# Minibinder edits against a Pseudoalteromonas DUF1425 domain-containing protein

Target sequence: MKLSQHILLATFCVISLGCVHNPITTGVGTSLIPATTKSLDQEQLKQYISIDNSALANRLHLTQSLARYHNDYLQVNVSVKSDYHKSQKLQYQFSWFDSAGFEIDATKQNWQAIDLHGGQHTQLTGLAKNKQATHFKLYIREVATQLQRF

Starting binder: GKRKIYNFIFILEYKDGTVRINNFRYRGDYSEEELKAIARRLLREQKEKYKDEDVEEYPQYYYYYDDDGNIKYYEV

This is the structural model for those sequences.
């Protein structure tokens, strides 16, 4: 498929498959190119909802996402609420994508740890460091807490 | 029916290009007509909450995970 003149949804499908290294992820993607998204079809909707672990997804409620440009840099705030009564040790990471759907700095991992207590609300903030970023995905995963004997 | 977690998503785009996505979660055994009623009420509440802001409202959706873990979604 040629990518010469169009922002293609097929590129977003490749991005979704790029979650192979995360054993448990919950993602919320958004695009700031809104004119083509006023009537979303099923493939476009998948770009806003990317969840590969239903058990974790049921224990986390991403209540609000806010995305805007500040001095041409994409700035994102995602509000998360625990729907679980126990504490959860989690890690999260933002990935940034250009208008052609290619991930920016794909080889750099910047997982950040959080402890999310029962019923706790928190906000996860990301700022793209590249002006070419037009959308993001948030990945959240569990941290293994069981100590291995030896 | 079986109890499920339904997520109602509202995508609000501001005239300045800001995007807000609000997600409302309901746990229960709901018929299609009940889900539509919830969606219509939430839409009315969203319109009232943001009436003084430069926001365009977009189609709302609800989704849930079926017994096999697949996401199912519907436009309202």

All structures and effects described here came from computational prediction, not measurement.

## p.Ile71Phe

With p.Ile71Phe included, the binder was predicted to outbind its parent, the starting design. On the binder's fourth strand, Ile71 had rested against target Ile49, whereas Phe71 reached the helical residues Gln42, Leu45 and Lys46. The ring's broader nonpolar surface probably helped in this pose. The candidate became the parent.

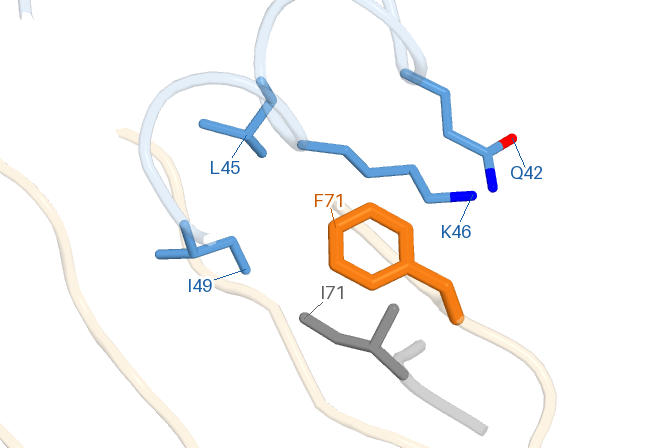
Binder p.Ile71Phe, with the old side chain gray, the new one orange, and target Gln42, Leu45, Lys46 and Ile49 blue. The close-ups each come from a single predicted structure, whose polar contacts are dashed; the discussion ignores those that don't recur across predictions.

## p.Tyr73Leu

Carrying p.Tyr73Leu, the binder was about unchanged in predicted binding. Tyr73, also on the fourth strand, had lain against target Asp41, Gln42 and Leu45 and hydrogen-bonded to the Gln42 backbone. Leucine gave up that bond and Asp41 but added Lys46, so nonpolar packing apparently sufficed. The parent was kept.

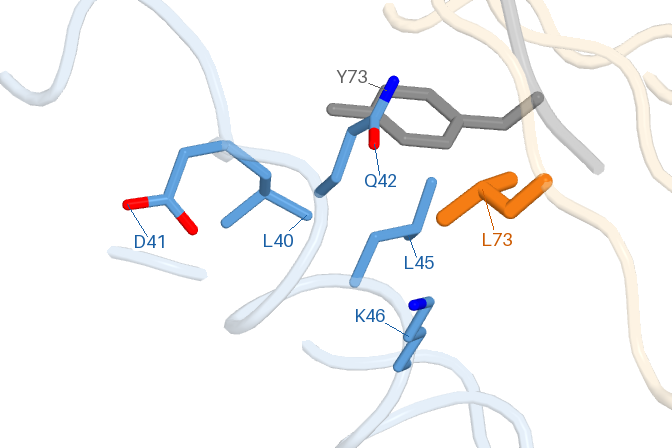
Binder p.Tyr73Leu beside target Asp41, Gln42, Leu45 and Lys46.

## p.Ile11His

The model estimated that p.Ile11His made little difference to binding. On the binder's first strand, Ile11 had touched target Tyr48, while histidine met Ala35 and hydrogen-bonded to its backbone. The pose shifted, with gains and losses elsewhere that may have offset each other. The edit was not retained.

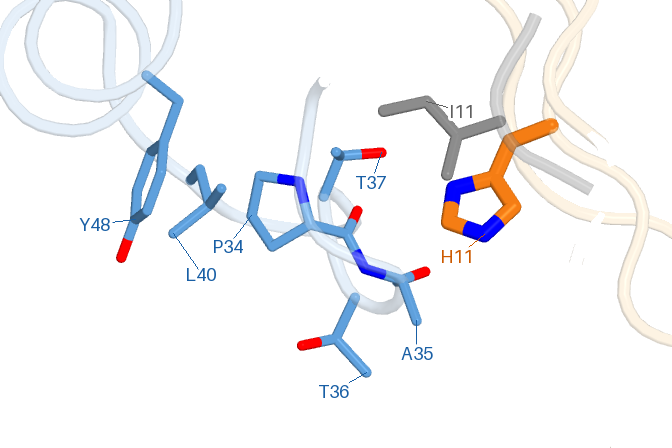
Binder p.Ile11His with target Ala35, Tyr48 and nearby residues.

## p.Tyr50Thr

In silico, p.Tyr50Thr lowered affinity relative to the parent and was dropped. Tyr50, in the binder's helix, had only grazed target Gln64, and threonine made no lasting contact. So small a change at the interface did not explain the result. Threonine, which is smaller and less suited to helices, may have weakened the binder's own fold.

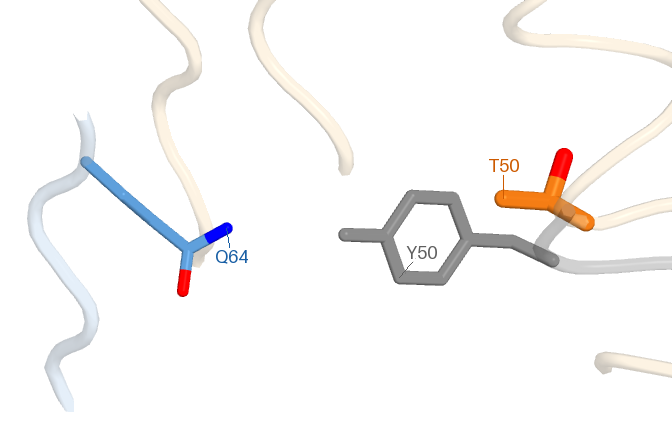
Binder p.Tyr50Thr near target Gln64.

## p.Val19Arg

The p.Val19Arg variant was expected to keep roughly the parent's affinity. On the binder's second strand, both residues paired backbone to backbone with target Ala67 and touched Leu32, and arginine also reached Ile33. Strand pairing uses main-chain atoms, which probably explains the tolerance of such a different side chain. Valine stayed.

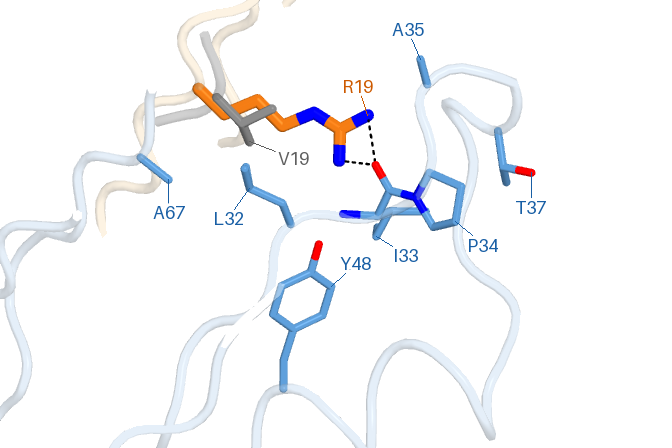
Binder p.Val19Arg with target Leu32, Ile33 and Ala67.

## p.Asn23Pro, p.Glu57Met and p.Tyr65Trp

Predicted affinity after p.Asn23Pro, p.Glu57Met and p.Tyr65Trp stood far below the parent's, and none was kept. On the binder's second strand, Asn23 had made backbone hydrogen bonds to target His61 and Thr63. Proline lost both, merely resting on Thr63, and neighbouring binder Asn22 lost its bond to Gln64.

On the third strand, Met57 lost a marginal contact with target Lys38, and Trp65 touched Ile51 as tyrosine had. Proline lacks the amide hydrogen used in strand pairing and was the likeliest cause, though it was not tested alone.

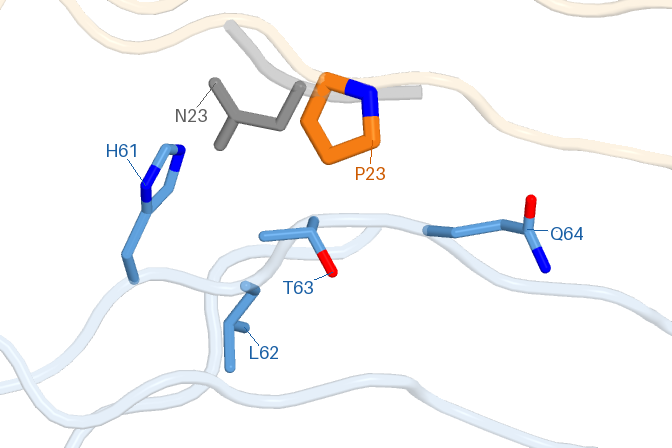
Binder p.Asn23Pro against target His61, Leu62, Thr63 and Gln64.

## p.Pro59Gln

As long as p.Pro59Gln was present, the binder was modelled as outbinding the parent. On the binder's third strand, Pro59 had brushed target Lys38, and glutamine only brushed Lys38, Ser39 and Leu40. These faint contacts did not account for the gain, although removing proline may have let the strand adopt a more suitable shape. This candidate became the parent.

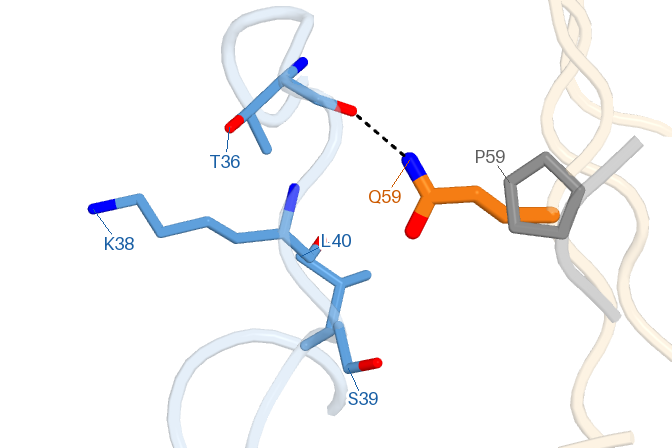
Binder p.Pro59Gln near target Lys38, Ser39 and Leu40.

## p.Thr18Asn

Carrying p.Thr18Asn, the binder was impaired in predicted binding. Thr18, on the second strand, had sat against target Leu66 and Arg68, and asparagine held only Arg68. Threonine's branched, methyl-bearing side chain probably suited both the strand and the nearby leucine better than a polar amide did. The parent was kept.

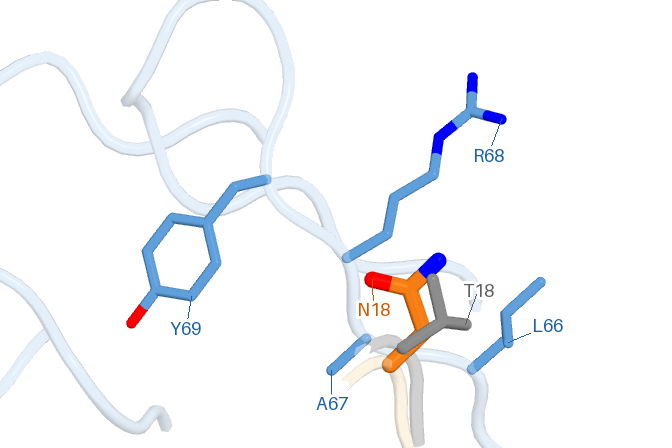
Binder p.Thr18Asn beside target Leu66 and Arg68.

## p.Tyr61Leu, p.Tyr65Leu and p.Phe71Ile

The model estimated that p.Tyr61Leu, p.Tyr65Leu and p.Phe71Ile together boosted binding. The pose shifted. On the binder's third strand, Tyr61 had contacted target Leu40 and Leu45 and hydrogen-bonded to the Leu40 backbone, whereas Leu61 lay against Pro34 and Lys46. Tyr65 had skimmed target Ile49 and Ile51, while Leu65 settled onto Ile51 and Ser54. Restoring binder Ile71 exchanged contacts with target Gln42, Leu45 and Lys46 for Ile51, while keeping Ile49.

Elsewhere, binder Gln59 took up a hydrogen bond to the target Leu40 backbone, and binder Ile5 and Ile11 met target Asn58 and Leu45. Three smaller aliphatic side chains may have fitted this largely nonpolar surface better than three rings, but no single edit could be credited. All three passed into the new parent.

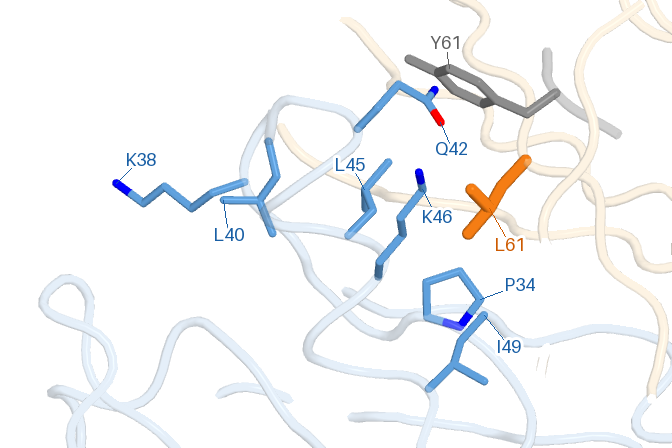
Binder p.Tyr61Leu among target Pro34, Leu40, Leu45 and Lys46.

## p.Tyr50Phe, p.Gln60Arg and p.Leu61Ser

In silico, p.Tyr50Phe, p.Gln60Arg and p.Leu61Ser lowered affinity, and the set was discarded. On the binder's third strand, Gln60 had made a backbone hydrogen bond to target Gln42, and Leu61 had touched Pro34 and Lys46. Neither replacement held a stable contact in the shifted pose, and helical Phe50 lost tyrosine's faint touch on target Gln64. Serine was plausibly too small and polar to stand in for leucine, although the effects could not be separated.

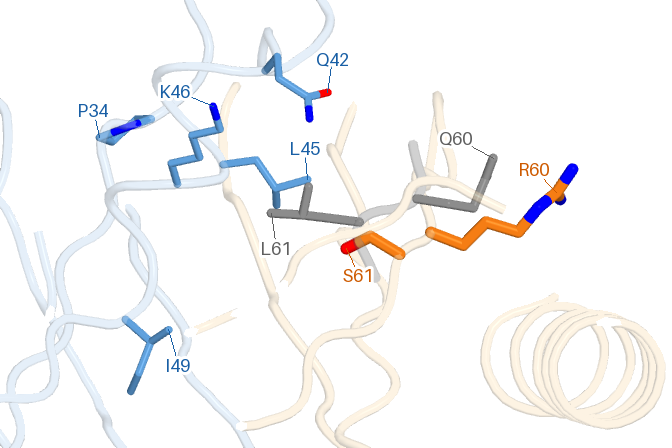
Binder p.Leu61Ser and p.Gln60Arg with target Pro34, Gln42 and Lys46.

## p.Asn23Asp, p.Arg25Tyr and p.Leu61Arg

The variant with p.Asn23Asp, p.Arg25Tyr and p.Leu61Arg was predicted to lose much of the parent's affinity. Arg25, on the binder's second strand, had formed a salt bridge with target Asp83 and hydrogen bonds to the Ala57 and Leu60 backbones. Tyrosine kept only the packing against His61.

Binder Asp23 still paired with target Thr63 but lost the bond to His61, and binder Arg61 traded Pro34 and Lys46 for a hydrogen bond to Gln42. Binder Gln59 and Gln60 also lost their bonds to the target. Removing arginine's charge and hydrogen-bond donors at position 25 probably contributed, though any of the edits could have mattered. The parent was kept.

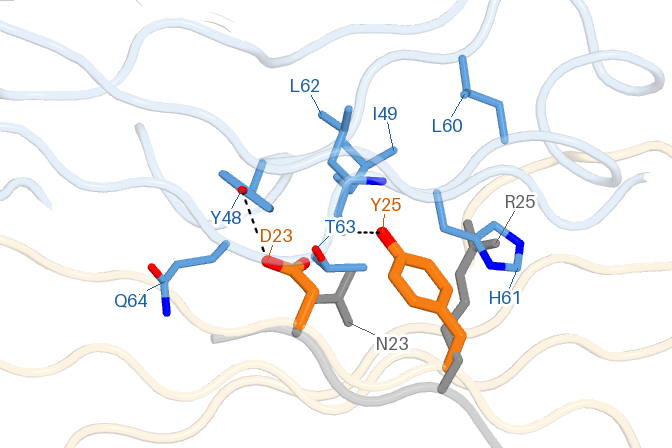
Binder p.Arg25Tyr and p.Asn23Asp beside target Leu60, His61 and Thr63.

## p.Glu13Gln, p.Arg20Lys and p.Tyr73Phe

Computed affinity after p.Glu13Gln, p.Arg20Lys and p.Tyr73Phe stood about level with the parent's. Binder position 13, on the first strand, remained peripheral, grazing target Thr37 instead of Lys38, Ser39 and Leu40. On the second strand, Lys20 lost arginine's hydrogen bond to target Gln64 but still lay across Gln64 and Leu66. Binder Phe73 touched target Lys46 as tyrosine had. These conservative edits preserved the packing, and none was carried forward.

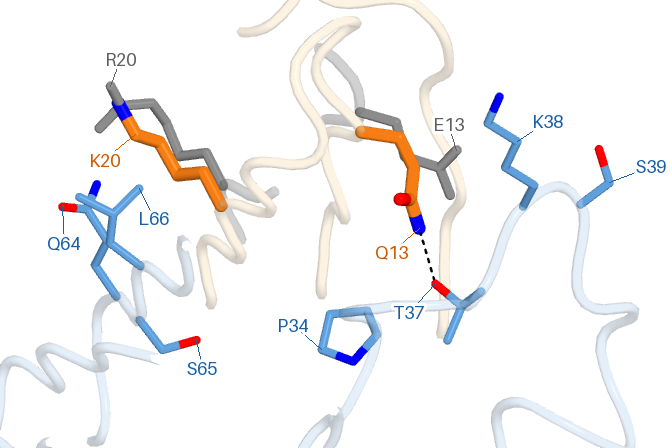
Binder p.Arg20Lys and p.Glu13Gln with target Thr37, Lys38, Gln64 and Leu66.

## p.Arg20Met

With p.Arg20Met included, the binder was predicted to track the parent closely. Methionine covered target Gln64 and Leu66 without arginine's hydrogen bond, and binder Ile11 lost contact with target Leu45. Together with the lysine result, this suggested that a long side chain was enough here, charged or not. Arginine stayed.

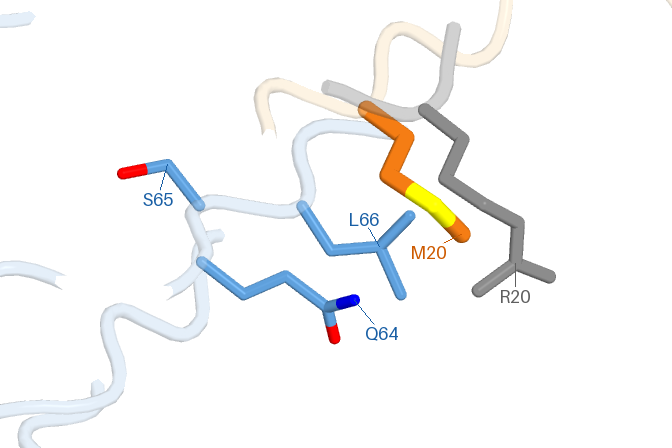
Binder p.Arg20Met over target Gln64, Ser65 and Leu66.

## p.Asn23Gln

Carrying p.Asn23Gln, the binder was essentially unchanged in modelled binding. Glutamine preserved the backbone bonds to target His61 and Thr63 and added packing on His61. Proline and aspartate had each lost at least one of those bonds, so intact pairing may have mattered more than side-chain length. The parent was kept.

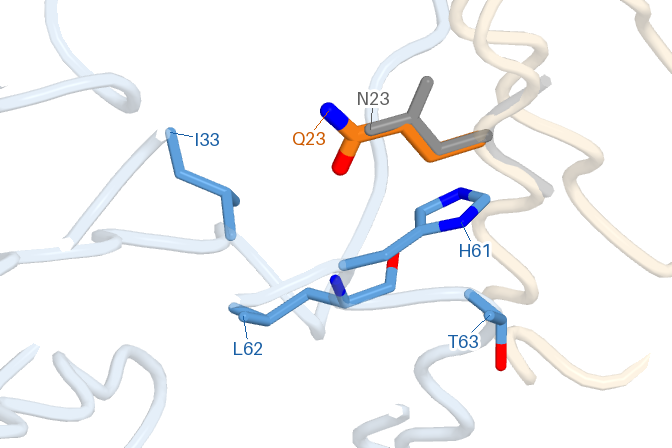
Binder p.Asn23Gln beside target His61, Leu62 and Thr63.

## p.Arg20Met, p.Leu61Lys and p.Tyr63Val

The model estimated that p.Arg20Met, p.Leu61Lys and p.Tyr63Val sharply diminished binding, and the candidate was dropped. Binder Met20 again covered target Gln64 and Leu66, and its neutral result alone pointed to the two third-strand edits.

In a shifted pose, binder Lys61 touched target Leu45 instead of Pro34 and Lys46. Binder Tyr63 had packed against target Ile49 and Ile51 and hydrogen-bonded to the Leu32 backbone, while valine reached only Leu45 and Ile49. Adding a charge beside nonpolar residues, shortening position 63, or both could have caused the loss.

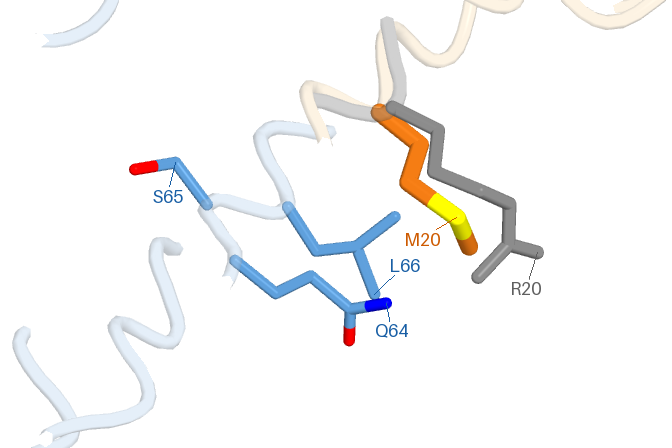
Binder p.Arg20Met with target Gln64, Ser65 and Leu66.

## p.Ile21Trp, p.Arg25Leu and p.Tyr73Gln

In silico, p.Ile21Trp, p.Arg25Leu and p.Tyr73Gln greatly lowered affinity. On the binder's second strand, Trp21 kept its backbone pairing with target Ser65 but moved from Pro34 to Ile33. Binder Leu25 retained target His61 while losing the Asp83 salt bridge and the bonds to Ala57 and Leu60. Binder Gln73 left target Lys46 to hydrogen-bond with Ser39 and the Leu40 backbone.

The pose shifted, and binder Gln59 and Gln60 lost their bonds to the target. The result again suggested a role for Arg25, without isolating it. The parent was kept.

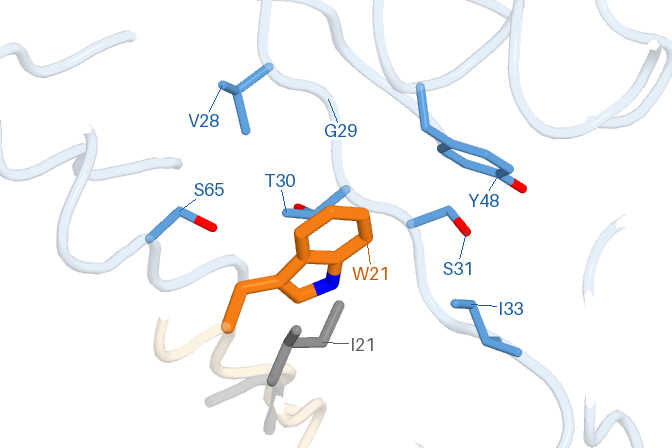
Binder p.Ile21Trp with target Ile33, Tyr48 and Ser65.

## Overall result

The best design was the candidate made with p.Tyr61Leu, p.Tyr65Leu and p.Phe71Ile. Because position 71 had reverted, it differed from the start only by p.Pro59Gln, p.Tyr61Leu and p.Tyr65Leu. It was predicted to bind far better than the starting design, with a confidently modelled interface.

Final binder: GKRKIYNFIFILEYKDGTVRINNFRYRGDYSEEELKAIARRLLREQKEKYKDEDVEEYQQLYYYLDDDGNIKYYEV

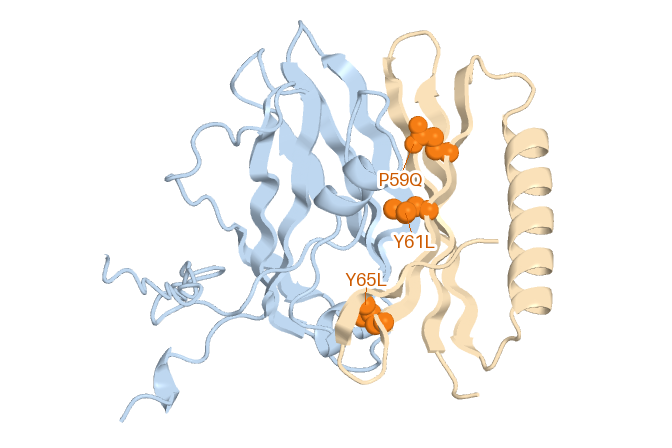
The final complex, with the target pale blue, the binder pale orange, and side chains that differ from the start as orange spheres.

## What the target wanted from a binder

The predictions favored a binder strand running along target His61 to Arg68, paired through the backbones of binder positions 19, 21 and 23. Side chains at 19, 20 and 23 had some latitude, but threonine was preferred to asparagine at 18. Arg25 tied this strand to target Asp83 and the Ala57 and Leu60 backbones, and both candidates that replaced it, alongside other edits, fared far worse.

They also favored nonpolar packing around target Pro34, Lys46, Ile49 and Ile51, supplied by binder Leu61, Tyr63, Leu65 and Ile71, with leucine or an aromatic residue acceptable at 73. Phe71 helped in the earlier pose but was not needed in the later one. Glutamine was preferred to proline at binder position 59, and tyrosine to threonine at 50. The changes to avoid, on evidence from combined edits only, were proline or aspartate at binder position 23, loss of Arg25, small polar or positively charged residues at 61, and valine at 63.